User: A tryptophan, the only one in the site, sits on a helix of my target, a DUF771 domain-containing protein from Enterococcus. How does this 82-residue minibinder meet it?

Target sequence: MFPQQKQSVTVDIQVDDAYWKEYADAYLKELFQHYLRPQFLTIADMEKITRRKRAWIMEYIVDDPYVRKNKLAKKDTDGKWIFDAENIRPFLKRLFDNLPDY

Starting binder: SPEDMTEAERYAELRRLFPILIGLFDELISLFDRNEAAHLELMDNPTPAIEAEVRSLRAQIAGTEAQIRSYYAAWQEIRSLL

Structure prediction before any mutation:
Amino acid sequence: MFPQQKQSVTVDIQVDDAYWKEYADAYLKELFQHYLRPQFLTIADMEKITRRKRAWIMEYIVDDPYVRKNKLAKKDTDGKWIFDAENIRPFLKRLFDNLPDY
Amino acid sequence: SPEDMTEAERYAELRRLFPILIGLFDELISLFDRNEAAHLELMDNPTPAIEAEVRSLRAQIAGTEAQIRSYYAAWQEIRSLL
């Protein structure tokens, strides 16, 4: 009876506007938080990204000839290091790729 | 003006804005991938052509981010009225 007469009805159910709005808003907020990055990174941000302390960041990133040439790390007016968020990330990928394989 | 819209018109505008924003995020993700590849090539082979590509991608990323911020602000304004 029931299983042999299973009618697959395609119903155009419009999701309630209020529920859709909450879903859409949460989704856009997540995208914004993940992809609308800060323009600059601090040393603290770099420590979190690299999992390394300041001294390592100074030696392997700040003092790197490519980073210096392309001005990817600068001191702000307060003397604190800031990094070009957009362009430092490709450099970090190359840095990781060039680390020794063990 | 969003304050002059009916509730139905506000929801219709949100439904219009949503795919626009999704498309801009898809474009931004693609631009980030292209930018990463371009910078890796620049590090290996710093030619005027690659330098020009990096400048072009930087401008495109900045433009797409500005569009996202503008449309997202419109989204938030209309949502706040609902």

Model: The structures and outcomes here all come from computation, and none is a measurement. The binder's two helices surround that tryptophan, Trp20, with Leu14, Arg15, Phe18 and Trp75. They continue along a hydrophobic strip of the target, from Tyr27 to Leu36, and reach a more polar patch around its Tyr66, Asn87 and Arg94.

User: What happens with methionine in place of the binder's Arg79?

Model: Predicted affinity holds about level. On the second helix, methionine still lies against target Lys21 and Asp25 but gives up the salt bridge to Asp25, which seems dispensable here. The parent sequence, the best design so far, stays as it is.

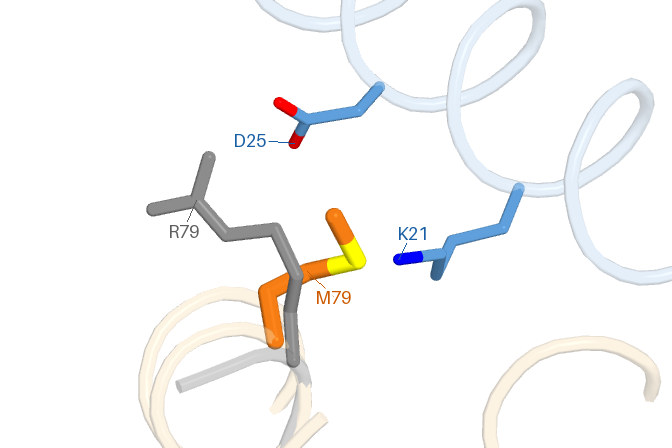
Methionine in place of Arg79 near target Lys21 and Asp25, with the old binder overlaid on the new pose, the old side chain gray, the new orange and target residues blue. Throughout, dashed lines are the polar contacts of just the one model drawn; the discussion ignores those that don't recur across predictions.

User: And valine in place of His39, on the first helix?

Model: The prediction hardly moves, so histidine stays. It hydrogen-bonds to target Tyr66 and Asn87, whereas valine only touches Pro90. The contacts don't explain why losing those bonds is tolerated.

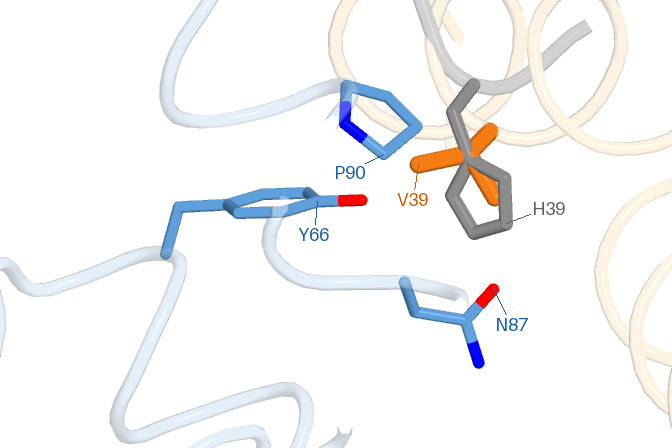
Valine in place of His39, beside target Tyr66, Asn87 and Pro90.

User: What about histidine in place of Tyr11, with leucine in place of Arg15?

Model: Predicted affinity falls. Histidine keeps tyrosine's contact with target Lys21 but loses Asp17 and Ala18. Leucine still meets target Trp20, without arginine's salt bridge to Asp17 or hydrogen bond to the Val15 backbone. Either substitution could be responsible, and neither is kept.

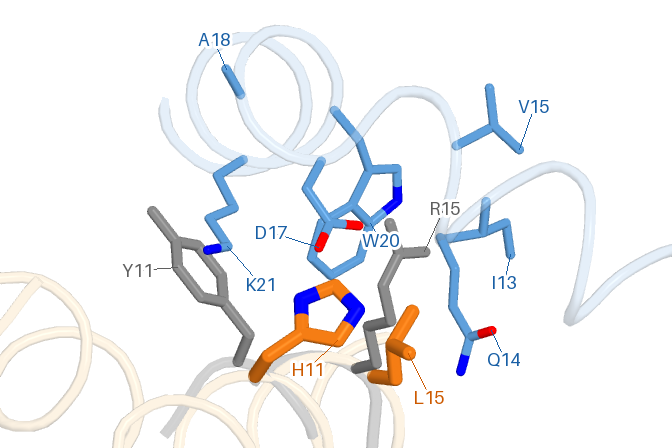
Histidine in place of Tyr11 and leucine in place of Arg15, near target Val15, Asp17, Trp20 and Lys21.

User: Aspartate in place of Ile22, and histidine in place of Ile61?

Model: This mutant roughly ties in the prediction and is set aside. Aspartate adds a hydrogen bond to target Tyr27, and histidine adds one to target Glu86. Those bonds may only repay the cost of taking polar groups out of water.

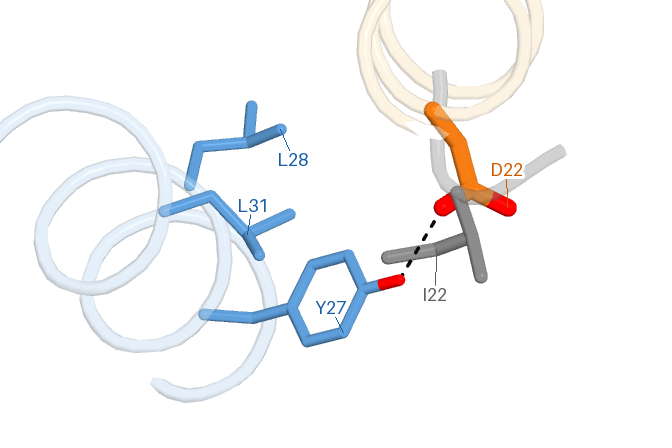
Aspartate in place of Ile22, with target Tyr27, Leu28 and Leu31.

User: How about aspartate in place of the binder's Phe32, plus tyrosine in place of Arg79?

Model: Little change in affinity is expected, and the parent sequence stands. Aspartate loses the contact with target Tyr35 and sits near the like-charged Glu86. Tyrosine rests on target Lys21 and Asp25 without a salt bridge. These changes look unfavorable, so the contacts leave the tie unexplained.

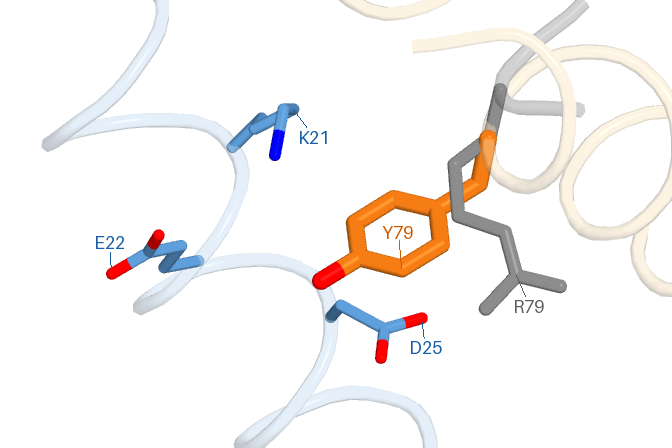
Tyrosine in place of Arg79, near target Lys21, Glu22 and Asp25.

User: What does aspartate in place of Leu42 do?

Model: Predicted affinity rises. Leucine, late in the first helix, only grazes target Tyr66. Aspartate settles against that tyrosine, hydrogen-bonds to it and forms a salt bridge with target Lys69. Binder Arg58 also gains a hydrogen bond to the backbone of target Asn70. A carboxylate probably suits this spot because a hydroxyl and a positive charge are both within reach. Asp42 joins the parent sequence.

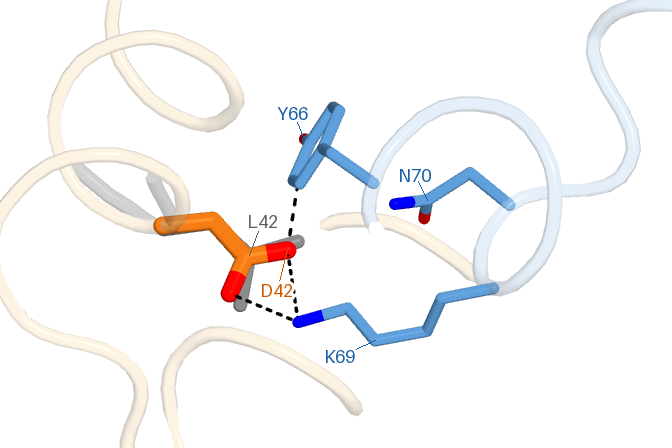
Aspartate in place of Leu42, beside target Tyr66, Lys69 and Asn70.

User: Phenylalanine in place of Leu40, with lysine in place of Glu65?

Model: The pair is expected to help, and both are carried forward. Where leucine touches only target Arg94, the broader ring covers Pro90, Lys93 and Arg94, plausibly using their hydrocarbon portions. Binder position 65 meets target Leu36 either way, but its charge reverses, so the ring cannot take sole credit.

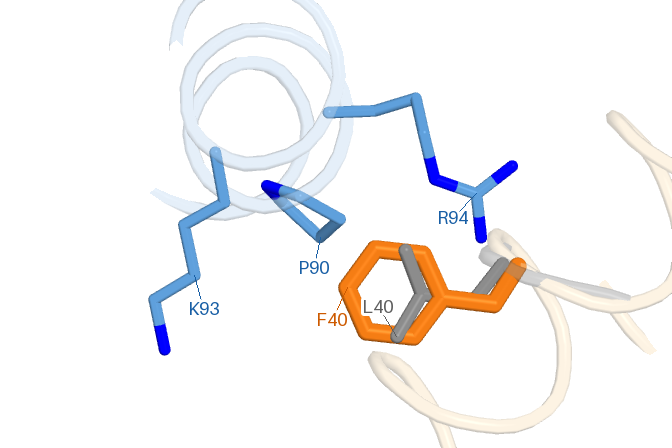
Phenylalanine in place of Leu40, with target Pro90, Lys93 and Arg94.

User: Serine in place of Met43, and arginine in place of Tyr72?

Model: This mutant comes out far behind in the prediction. Methionine nestles among target Tyr66, Pro90, Phe91 and Arg94; serine hydrogen-bonds to Arg94 but loses Pro90 and Phe91. Arginine keeps tyrosine's contact with target Phe32 but loses Leu28. Thinner hydrophobic packing at either spot is a likely cause, and both substitutions are dropped.

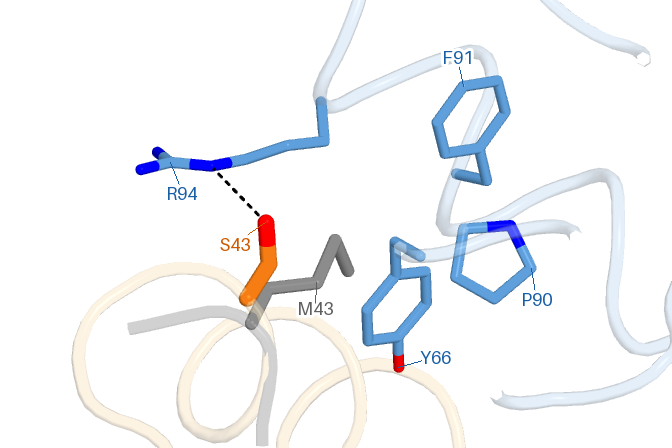
Serine in place of Met43, among target Tyr66, Pro90, Phe91 and Arg94.

User: What of glutamine in place of His39, with serine in place of Arg79?

Model: Predicted affinity falls sharply, so neither is kept. Glutamine preserves the hydrogen bonds to target Tyr66 and Asn87 but not the ring's packing against them. Binder Asp42 loses its bond to Tyr66, and binder Arg58 its links to target Asn70 and Asp84. Serine trades salt bridges with target Glu22 and Asp25 for hydrogen bonds to Lys21 and Asp25. Both positions tolerate change in the starting binder, so His39 may matter more once Asp42 is beside it.

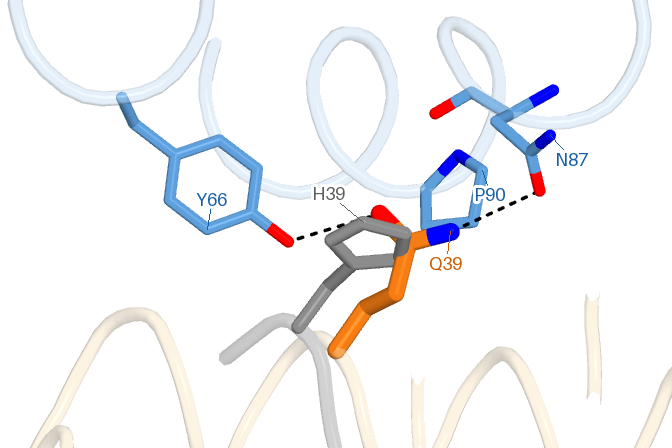
Glutamine in place of His39, near target Tyr66, Asn87 and Pro90.

User: Lysine in place of Glu7, plus tyrosine in place of Trp75?

Model: The prediction is about even, leaving the parent sequence unchanged. Glutamate has no lasting contact, and lysine merely brushes target Gln14. Tyrosine loses target Trp20 and Ala24 but keeps Leu28 and the hydrogen bond to Asp25, which may be enough.

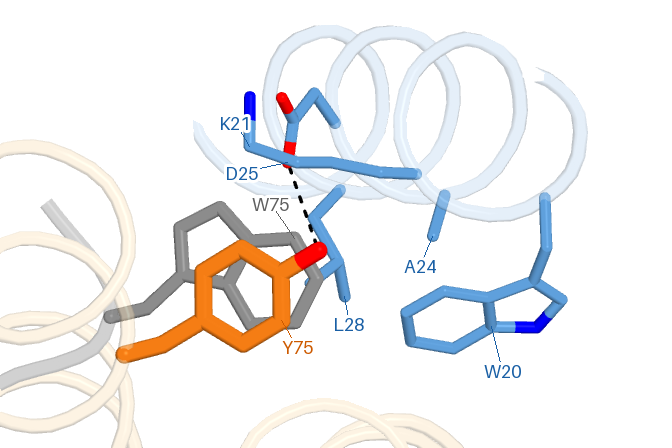
Tyrosine in place of Trp75, with target Trp20, Ala24, Asp25 and Leu28.

User: And tryptophan in place of Arg15, with glutamine in place of Ile68?

Model: Together they are expected to hurt, and are left out. Tryptophan still touches target Trp20, but a hydrogen bond to Asp17 replaces salt bridges to Asp16 and Asp17. Glutamine puts a polar amide where isoleucine meets target Phe32 and Leu36, and binder Arg69 slips off that phenylalanine. Lost charge pairing or a poorer hydrophobic match could account for it.

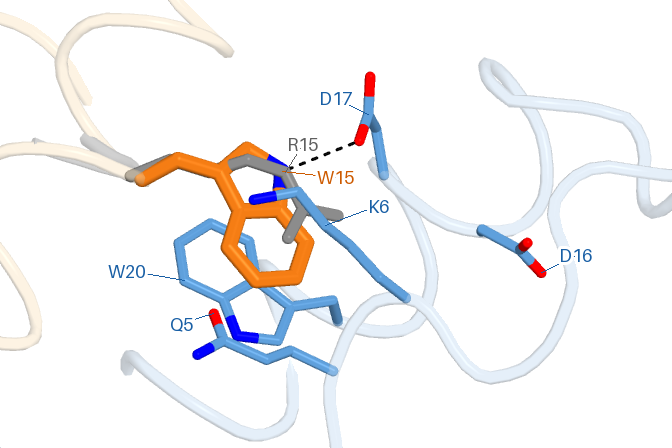
Tryptophan in place of Arg15, near target Asp16, Asp17 and Trp20.

User: Tryptophan in place of Tyr11, and asparagine in place of His39?

Model: Predicted affinity falls a long way, and the parent sequence stands. Tryptophan adds target Trp20 to the contacts with Asp17 and Lys21, though binder Leu82 loses Lys21 and binder Arg79 its bridge to Glu22. Asparagine keeps target Pro90 and the bond to Asn87 but no longer reaches Tyr66. That again suggests a role for histidine beside Asp42, without isolating it.

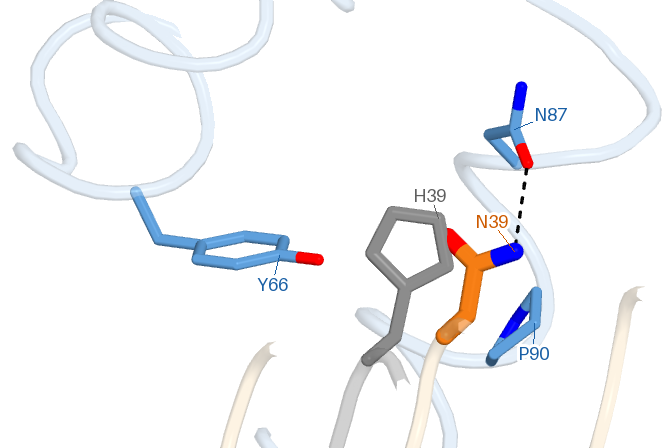
Asparagine in place of His39, beside target Tyr66, Asn87 and Pro90.

User: How does histidine in place of Phe25 fare with glutamine in place of Arg79?

Model: It comes out about level in the prediction, and neither is adopted. Histidine retains target Leu31 and Tyr35 while losing Phe32 and Leu36. Glutamine gives up arginine's salt bridges and hydrogen-bonds to target Lys21. A new contact between binder Lys65 and target Glu86 may partly compensate.

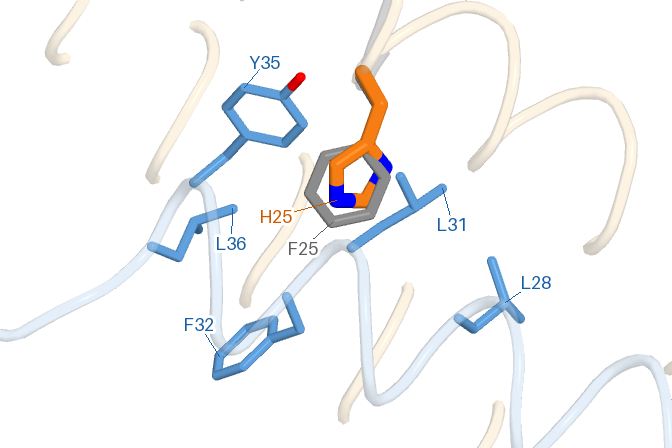
Histidine in place of Phe25, among target Leu31, Phe32, Tyr35 and Leu36.

User: Asparagine in place of Glu7?

Model: Predicted affinity is essentially unchanged, so glutamate stays. Neither side chain makes a lasting contact with the target, which probably explains the indifference.

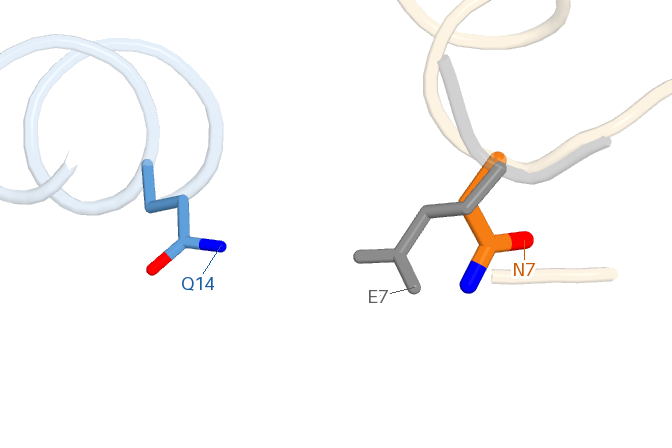
Asparagine in place of Glu7, with target Gln14.

User: Phenylalanine in place of Tyr11, plus methionine in place of Ile29?

Model: The pair is expected neither to help nor to hurt, and is not kept. Phenylalanine meets target Asp17 and Lys21 as tyrosine does, and methionine takes over isoleucine's contact with target Tyr35. The hydroxyl of Tyr11 appears unnecessary.

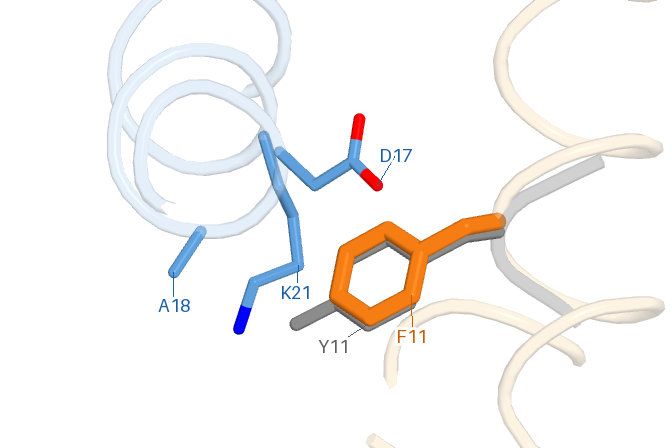
Phenylalanine in place of Tyr11, near target Asp17, Ala18 and Lys21.

User: What about glutamine in place of the binder's Phe32, with valine in place of Ile61?

Model: This mutant comes out ahead in the prediction and becomes the parent sequence. Phenylalanine lies against target Tyr35 and Glu86; glutamine leaves Tyr35 and hydrogen-bonds to Glu86. Valine also touches Glu86, where isoleucine has no steady partner in the preceding design, and binder Arg69 gains a hydrogen bond to the backbone of target Leu36. A neutral donor plausibly suits the glutamate better than a ring or the earlier aspartate, though valine may share the credit.

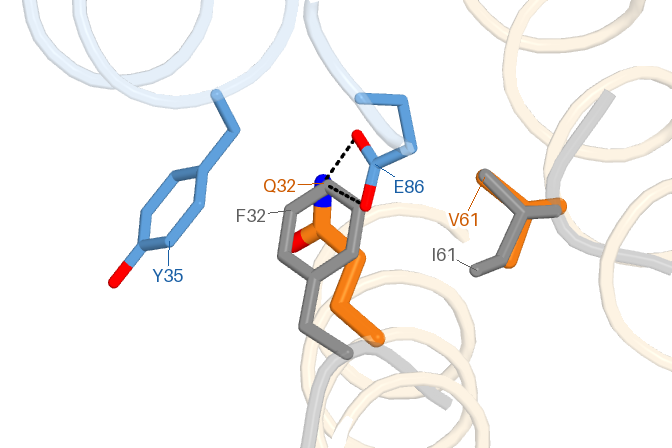
Glutamine in place of Phe32 and valine in place of Ile61, with target Tyr35 and Glu86.

User: Isoleucine in place of both Leu14 and Tyr72?

Model: Predicted affinity stays much the same, and the parent sequence is retained. Binder position 14 still meets target Trp20 and Lys21. At position 72, isoleucine only skims target Leu28 and Phe32, which tyrosine covers. Binder Leu28 gains target Tyr35, but the contacts don't fully explain the tolerance.

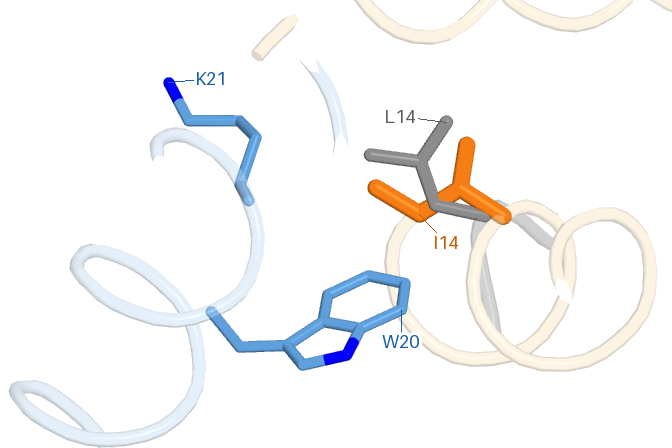
Isoleucine in place of Leu14, beside target Trp20 and Lys21.

User: Arginine in place of Tyr11, with phenylalanine in place of Leu14?

Model: The prediction shows no real difference, so neither is carried forward. Arginine gives up tyrosine's packing against target Asp17, Ala18 and Lys21, scarcely reaching Asp17. Phenylalanine keeps leucine's contacts with target Trp20 and Lys21, and its larger surface may offset the loss.

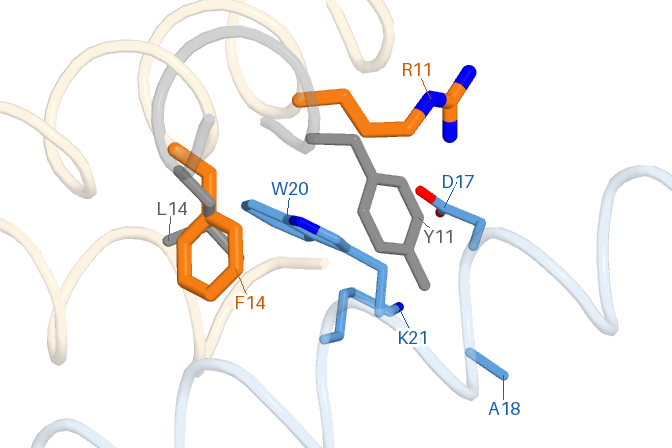
Arginine in place of Tyr11 and phenylalanine in place of Leu14, near target Asp17, Ala18, Trp20 and Lys21.

User: Which design is best overall?

Model: The one carrying Gln32, Phe40, Asp42, Val61 and Lys65. It comes out far ahead of the starting binder in the prediction, with a confidently modelled interface.

Final binder: SPEDMTEAERYAELRRLFPILIGLFDELISLQDRNEAAHFEDMDNPTPAIEAEVRSLRAQVAGTKAQIRSYYAAWQEIRSLL

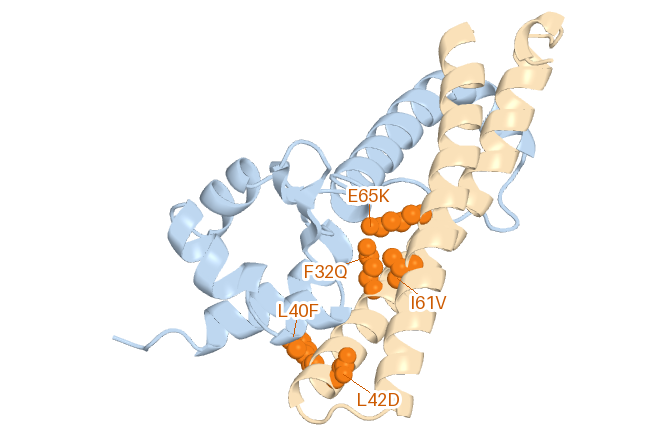
The final complex, with the target pale blue, the binder pale orange and side chains that differ from the start as orange spheres.

User: So what does this target want from a binder?

Model: The predictions favor close matching of the polar patch. The clearest case is a carboxylate at binder position 42, facing target Tyr66 and Lys69. Paired substitutions also suggest histidine at 39 beside it, an aromatic ring at 40 over target Pro90, and a long hydrophobic side chain at 43 reaching target Phe91. Around target Glu86, the favored design offers a hydrogen bond from Gln32, packing from Val61 and a salt bridge from Lys65.

Elsewhere, it keeps Arg15 against target Asp17 and covers Trp20 and the hydrophobic strip with binder Leu14, Phe18, Phe25, Ile68, Tyr72 and Trp75. Several of these tolerate substitution, and Phe18 is untested. Binder position 7 seems free to vary, and 79 usually does.

The predictions argue against removing the positive charge at 15, shrinking Met43 to serine, replacing His39 with an amide once Asp42 is present, or putting glutamine at 68 or arginine at 72. Each of those warnings rests on double mutants, so the cost of any one substitution remains an inference.